Interviewer: A phenylalanine on a strand, beside a helix, marks this site on a DUF600 family protein from Gimesia chilikensis. The target sequence is: MDESEFQQRQGEIYNALASAVIGSLPEEWDVAQLRLGTAEVKDESISLSHELVNPKLDRGLVTAMPNDDVYEQTGRLQSLFREYGQLWLKATLEVSWDYDQEQWRFAMNYEYDSA
The starting 66-residue minibinder is: EKFIEVRVNNPPPFTAYLIPTGEDRFLAKYSKEDEIAYPARITDDGELAIQLGNLEGVVNYEILRQ

Modelled complex:
Amino acid sequence: MDESEFQQRQGEIYNALASAVIGSLPEEWDVAQLRLGTAEVKDESISLSHELVNPKLDRGLVTAMPNDDVYEQTGRLQSLFREYGQLWLKATLEVSWDYDQEQWRFAMNYEYDSA
Amino acid sequence: EKFIEVRVNNPPPFTAYLIPTGEDRFLAKYSKEDEIAYPARITDDGELAIQLGNLEGVVNYEILRQ
């Protein structure tokens, strides 16, 4: 899979994942972070932890429950990276409402093993 | 022919091709040969916002060639 194909597939998953995260939020939230962590790989199996928080509330201690679509899309994301030959340790997707453009924005950040 | 080549700091980093369509407005492609293009703009903070359906993905970028 080349770089262009990876980025197209990643973009499609990003749209679906960000939309699923937004659909999981309480109505009054205008910002959220989906925090993903990996457990140690077990014979081609990887556990993925999910935490959905509002970073503006109680120093990020206020959480929400991700819906089923979130779990589906994070699985697709991890599988895409594995197909591309990469494995991240942590990922953070932040969604925020842009009041000027009247639409949601998102940014994704990954942390890789430094070894 | 009218594209700006940029390096996008979305890990993993990748190269994108911006075709100007107006003031601070572009069509972004992941490859010159792609038929699919995404509306893009430069934010007030100097970041690249790429429209992915009803959402904007925001990334840092660096111009490689104009």
């Amino acid at each position: 899979m080349d770089e262009s194909e990876f980025q197209q597939r990643q973009g499609e998953i990003y749209n679906a994942l960000a939309s699923a995260v937004i659909g999981s939020l309480p109505e009054e939230w205008d910002v959220a972070q989906l925090r993903l962590g990996t457990a140690e790989v077990k014979d081609e199996s990887i556990s993925l932890s999910h935490e959905l928080v509002n970073p503006k509330l109680d120093r990020g201690l206020v959480t929400a429950m991700p819906n089923d679509d979130v779990y589906e899309q994070t699985g697709r994301l991890q599988s895409l990276f594995r197909e591309y030959g990469q494995l991240w340790l942590k990922a953070t997707l932040e969604v925020s409402w842009d009041y000027d453009q009247e639409q949601w924005r998102f940014a994704m950040n990954y942390e890789y093993d430094s070894a | 022919e009218k594209f700006i080549e940029v390096r996008v700091n979305n890990p993993p980093p990748f190269t994108a091709y911006l075709i100007p369509t107006g003031e601070d407005r572009f069509l972004a492609k992941y490859s010159k040969e792609d038929e699919i293009a995404y509306p893009a703009r430069i934010t007030d903070d100097g970041e690249l916002a790429i429209q992915l359906g009803n959402l904007e993905g925001v990334v840092n970028y660096e111009i490689l060639r104009q």
How do they meet?

Designer: The binder pairs a strand with the target's W104 and F106, and also covers the neighboring helix. All structures and binding effects here are computed, not measured. Each trial mutates the baseline, the best binder so far.

Interviewer: The first trial is P11L/L55P. The binder's loop residue P11 grazes target Q10, F81, Y110 and Y112, while strand residue L55 rests on target N15, A18, W104 and F106. Is the pair predicted to be neutral?

Designer: No, highly detrimental, with no reliable docking. Proline probably disrupts the pairing strand and sacrifices hydrophobic contact, though P11L may contribute.

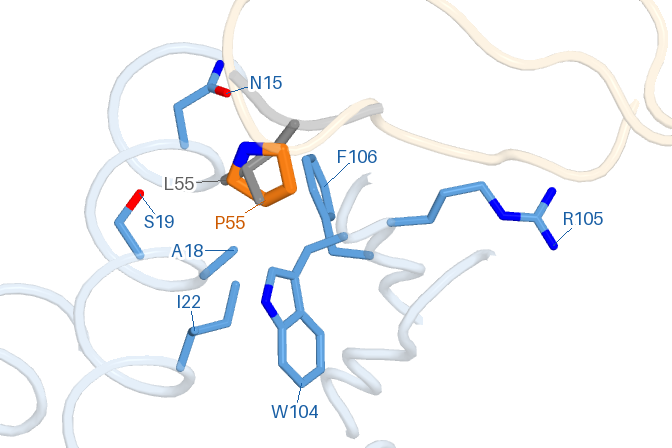
L55P near target A18, W104 and F106, with the old side chain gray, the new one orange and target residues blue. Only one of the repeated predictions is pictured each time, with dashes for its possible hydrogen bonds; the description keeps to bonds found in a majority of the models.

Interviewer: Weaker or stronger in the model with Y38V/L52I? Both are strand positions: Y38 brushes target Q8, and L52 lies against target G11 and F106, its backbone hydrogen-bonding to N15.

Designer: Much weaker. I52 keeps those contacts, but V38 has no steady partner, and binder F14 and Y30 lose some helix packing. Either mutation could be responsible.

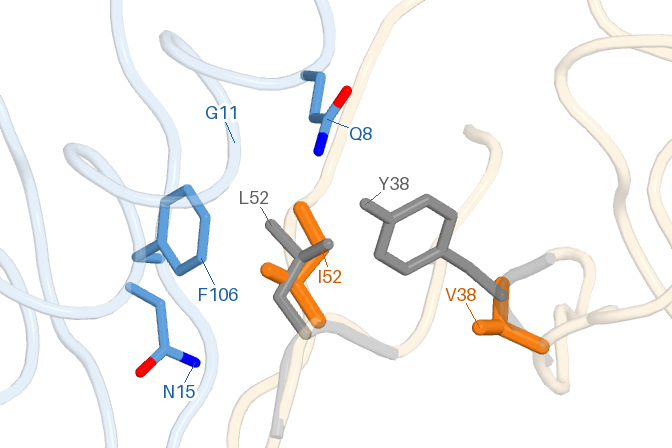
L52I and Y38V near target Q8, G11, N15 and F106.

Interviewer: Is the E56R variant predicted to bind better or worse? E56 pairs its backbone with target W104 and F106, hydrogen-bonds to Q103 and salt-bridges R105, close to the like-charged D98.

Designer: Far worse, by prediction, and its placement is uncertain. Arginine plausibly repels target R105.

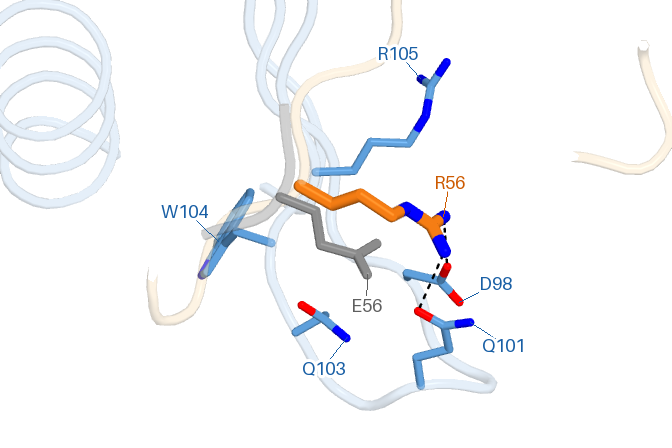
E56R near target D98, Q103 and R105.

Interviewer: R7, on the binder's first strand, forms a salt bridge with target E3. Is R7P expected to be neutral?

Designer: No, very harmful, and no credible complex emerges. Proline removes the charge and probably distorts the strand.

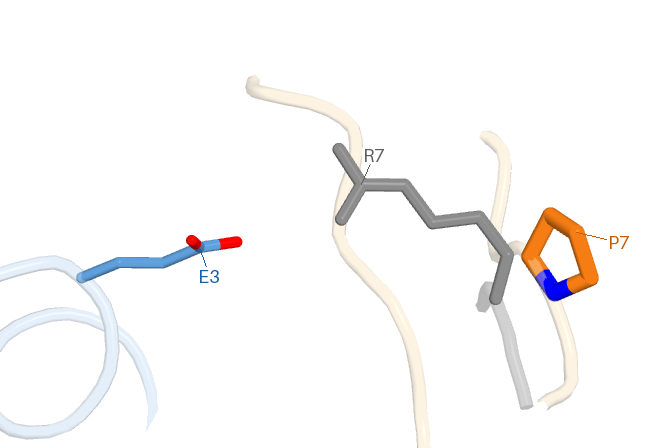
R7P near target E3.

Interviewer: R7E/G57S changes that same arginine, plus a pairing-strand glycine that just reaches target F106. Weaker or stronger?

Designer: Neither, in the prediction, so the baseline stays. E7 has no stable contact, but S57 packs on target F106, binder N10 hydrogen-bonds to target Q7 and Y14, and binder P11 meets target Y110. These gains may offset the lost bridge.

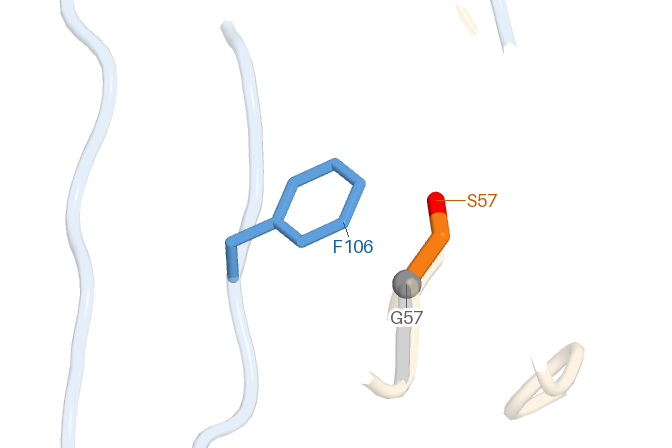
G57S near target F106.

Interviewer: Would N10Y/R41G do better or worse? Loop residue N10 skims target Q7, Q10, Y14 and M108. Strand residue R41 bridges to target D98 and packs on Q101, near the positive R105.

Designer: The prediction is far worse, without a trustworthy pose. A crowded loop or the missing bridge could explain it.

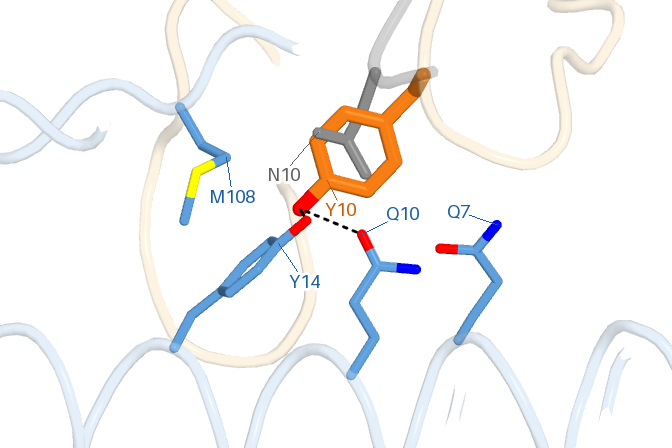
N10Y near target Q7, Q10, Y14 and M108.

Interviewer: Is F14Q/E56G neutral? F14, on the binder's second strand, covers target E3 and Q7, and E56 holds the target's strand around R105.

Designer: No, it is predicted to be severely detrimental, with no dependable docking. Losing an aromatic surface and loosening the pairing strand are both plausible causes.

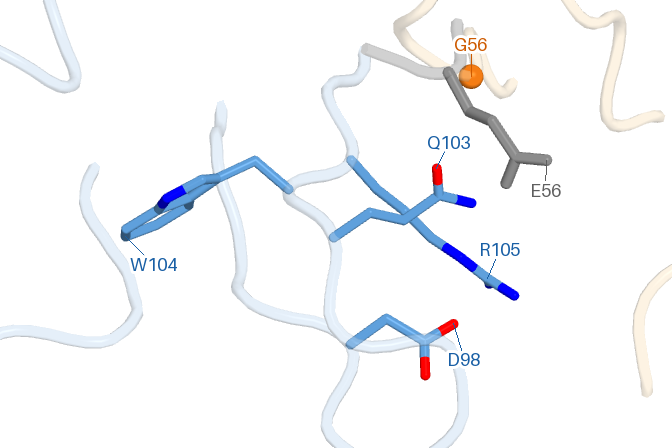
E56G near target Q103, W104 and R105.

Interviewer: Weaker or stronger with N10M/N54V? Both loop asparagines make only glancing contact, N10 around target Q10 and N54 with target N15, S19, Q103 and W104.

Designer: Much weaker as modelled, and the binder finds no convincing position. Such light contacts don't explain that; perhaps the asparagines support the loop shapes.

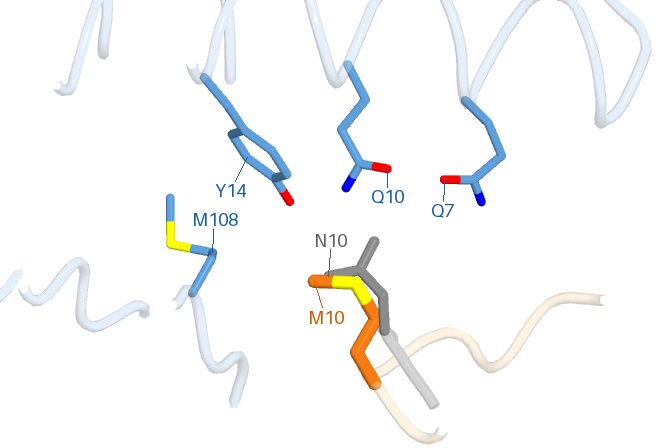
N10M near target Q7, Q10, Y14 and M108.

Interviewer: Would N10G alone, removing that lightly touching side chain, be better or worse?

Designer: Worse, the model says. G10 makes no lasting contact, although binder P11 gains target Y110. Glycine may leave the loop too flexible.

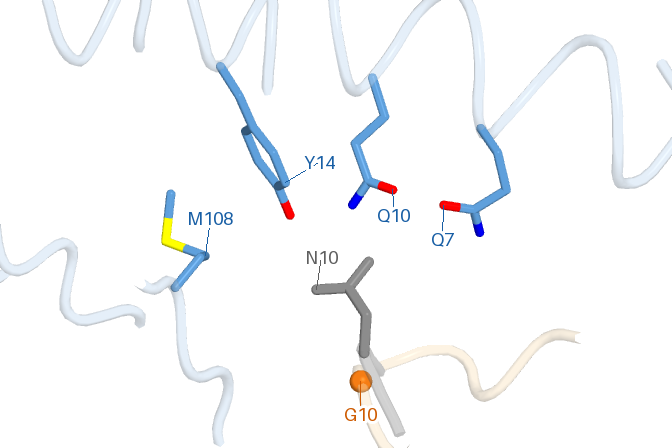
N10G near target Q7, Q10, Y14 and M108.

Interviewer: F14M/L52M replaces the ring over target E3 and Q7 and the leucine against target G11 and F106. Is that neutral?

Designer: No, computed binding declines. M52 preserves the leucine's contacts, but M14 holds only Q7. The binder's proline loop gains aromatic neighbors, while its Y30 and D34 both release target S4. That looser hold on the helix may be the cost.

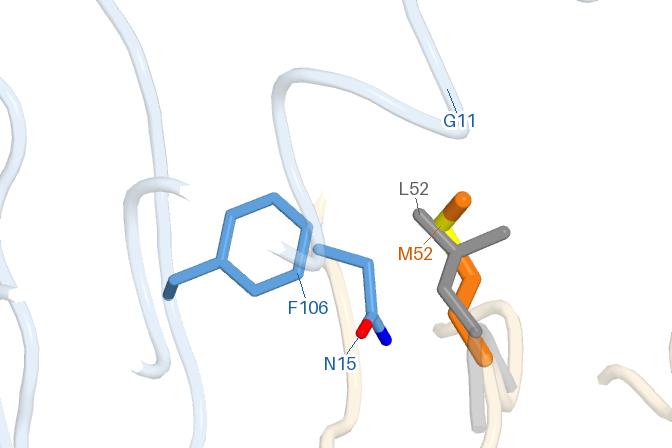
L52M near target G11, N15 and F106.

Interviewer: Weaker or stronger with R41Y, at the arginine that bridges to target D98?

Designer: Predicted to be far weaker, with the pose in doubt. Tyrosine cannot supply a positive charge, which suggests that this bridge matters.

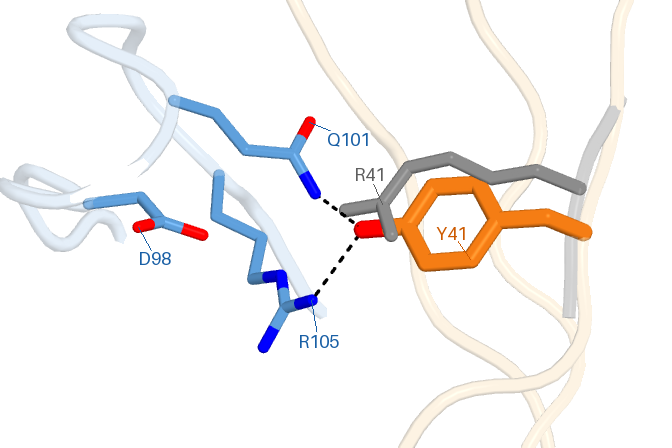
R41Y near target D98, Q101 and R105.

Interviewer: Is the G57Y variant expected to bind better or worse than the baseline, whose glycine only faintly touches target F106?

Designer: Better, in the prediction, and it becomes the baseline. Y57 packs against target Y14 and F106, probably filling space that glycine leaves empty between helix and strand. Binder P11 also gains a backbone hydrogen bond to target Q10 and packing on Y110, though contacts with target S4 and F81 slip.

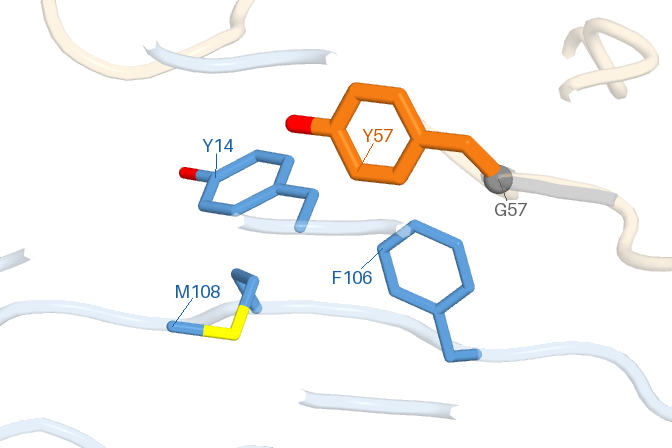
G57Y near target Y14, F106 and M108.

Interviewer: In this baseline, N10 hydrogen-bonds to target Q10, while L52 touches target F106 and bonds to N15 through its backbone. Is N10D/L52Y neutral?

Designer: No, it is predicted to be beneficial, and both mutations carry forward. Y52 spreads over target G11, N15 and F106, while D10 has no steady contact. A ring plausibly suits the flat patch that a helical glycine exposes, but neither mutation is tested alone. Elsewhere, the binder regains its bridge to target E3, and its prolines pack on target F81 and Y112, while E56 loses its bridge to target R105.

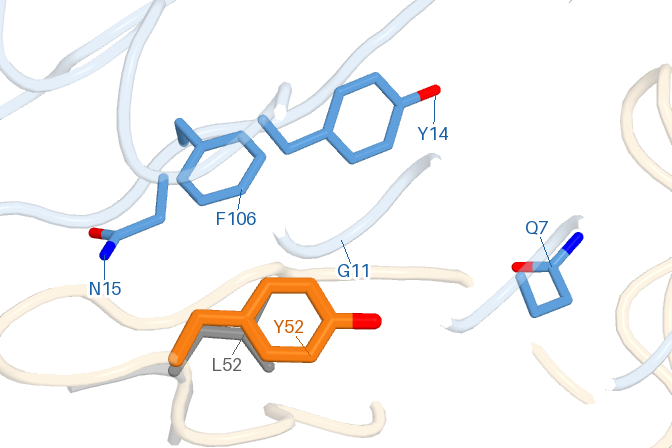
L52Y near target G11, Y14, N15 and F106.

Interviewer: Weaker or stronger with Y38H/E47K? Y38 grazes target Q8, and E47, on a binder strand, now forms a salt bridge with target R105.

Designer: Weaker, as computed. Neither new residue holds the target consistently. Binder P12 also loses target Y110, and binder Y30 loses target S4. This trial cannot separate the two mutations.

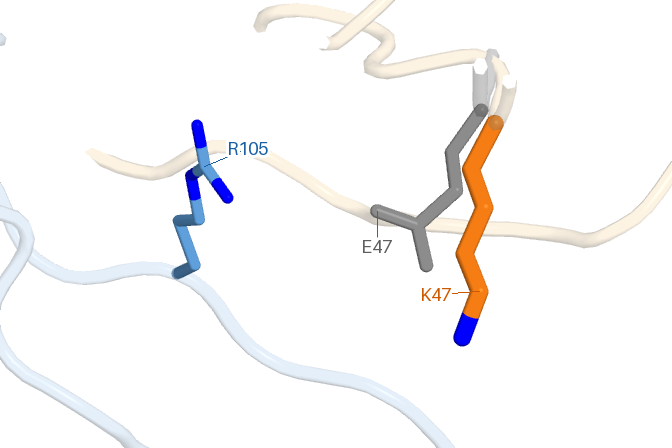
E47K near target R105.

Interviewer: Would R7I, at the bridge to target E3, be better or worse?

Designer: Far worse in the model. I7 finds no partner, and binder P12 leaves target Y110, although binder E56 recovers its bridge to target R105. Losing the E3 bridge probably hurts when little compensates, as R7E/G57S shows it is not indispensable.

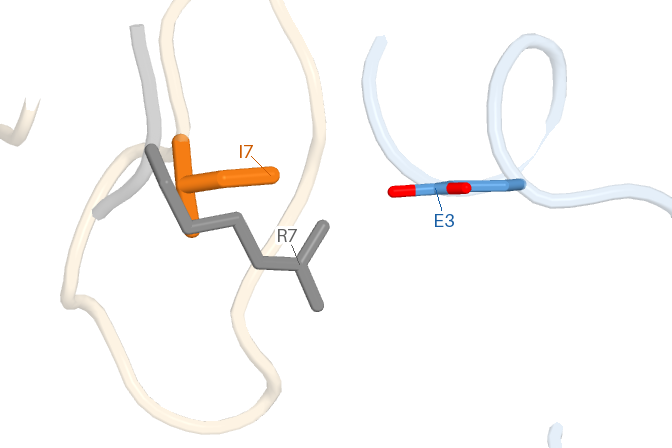
R7I near target E3.

Interviewer: Is E47D/Y57D neutral? E47 bridges to target R105, and Y57 sits against target Y14 and F106.

Designer: No, the predicted loss is large, and docking becomes unreliable. I suspect the charge placed against aromatic rings, though shortening E47 may contribute.

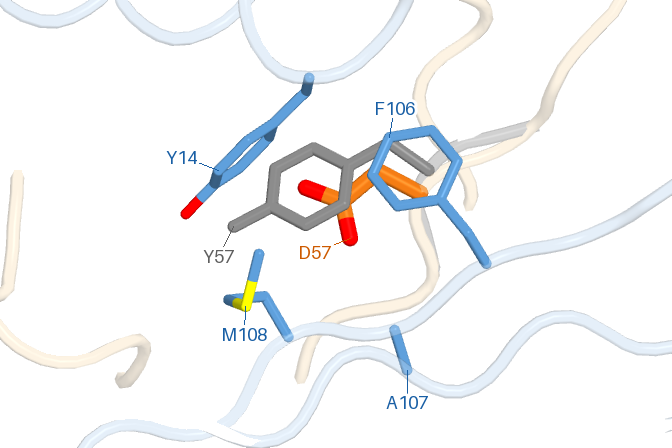
Y57D near target Y14, F106 and M108.

Interviewer: Weaker or stronger with E47K alone, reversing the charge that meets target R105?

Designer: Neither; expected binding is about the same, and the baseline stands. K47 makes no steady contact, but binder E56 takes over the bridge, apparently compensating. That points to Y38H, alone or in combination, as the earlier problem.

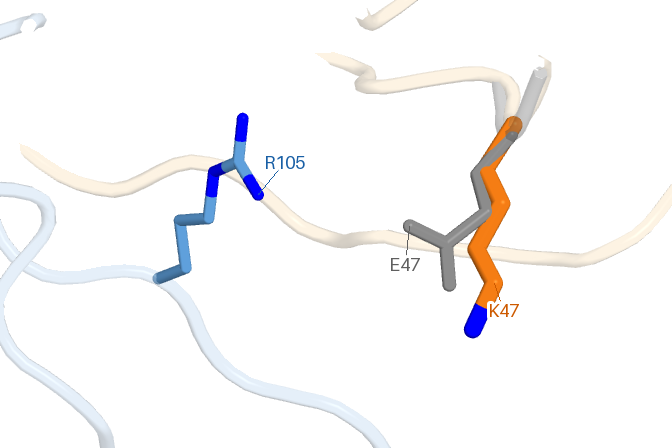
E47K near target R105.

Interviewer: Would R7Y/E56D be better or worse? R7 bridges to target E3. E56 pairs with the target's strand, packs on its Q103 and R105, and hydrogen-bonds to Q103.

Designer: Worse, by prediction. D56 keeps the pairing and the hydrogen bond, while Y7 has no stable contact and binder Q51 loses its bond to target Q103. The missing E3 bridge is a likely factor, though D56 could share the blame.

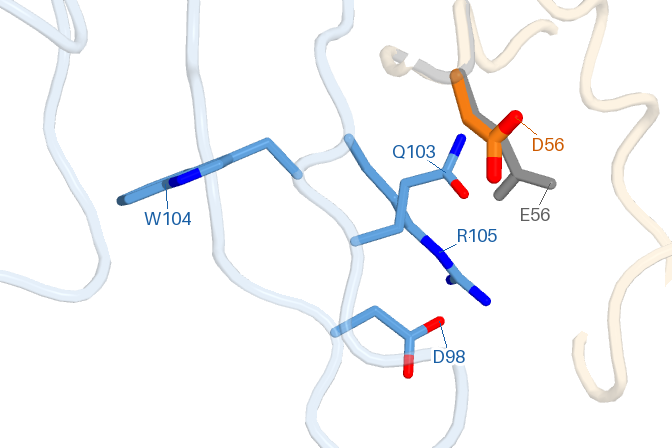
E56D near target Q103, W104 and R105.

Interviewer: Is E56Y neutral, replacing that glutamate between target D98, Q103 and R105?

Designer: Yes, neutral in the prediction, so it is not kept. Y56 preserves the backbone pairing, hydrogen-bonds to target D98 and packs on D98, Q101, Q103 and R105. However, binder R41 loses its bridge to target D98, and binder L55 loses target N15, so gains and losses seem to cancel.

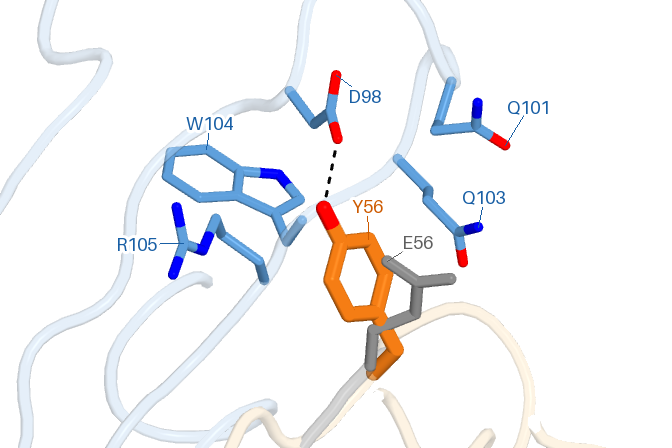
E56Y near target D98, Q101, Q103 and R105.

Interviewer: Which design comes out best overall?

Designer: The one carrying N10D/L52Y/G57Y, with a confidently modelled interface and far better predicted binding than the start. Its sequence is: EKFIEVRVNDPPPFTAYLIPTGEDRFLAKYSKEDEIAYPARITDDGELAIQYGNLEYVVNYEILRQ

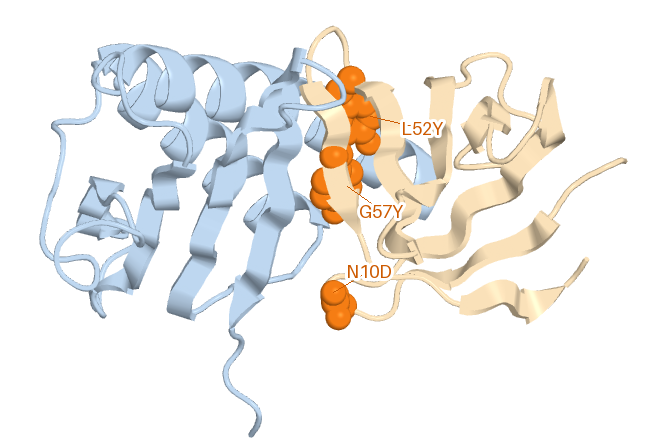
The final complex, with the target pale blue, the binder pale orange and side chains that differ from the start as orange spheres.

Interviewer: What does this target want from a binder?

Designer: The predictions favor a strand paired with target W104 and F106 through binder positions 56 and 58, with hydrophobic packing around it. That means tyrosine at 57 against target Y14 and F106, leucine at 55 near target A18 and W104, and probably tyrosine at 52 over target G11.

At the edges, they favor arginines at binder positions 7 and 41, facing target E3 and D98. Binder F14 and Y38 seem worth keeping, though neither changes alone. Position 56 accepts glutamate or tyrosine, and 47 tolerates a charge reversal. The predictions argue against arginine at 56, glycine at 10 and prolines in the strands, and, less directly, against bulky residues at 10 or a charge at 57.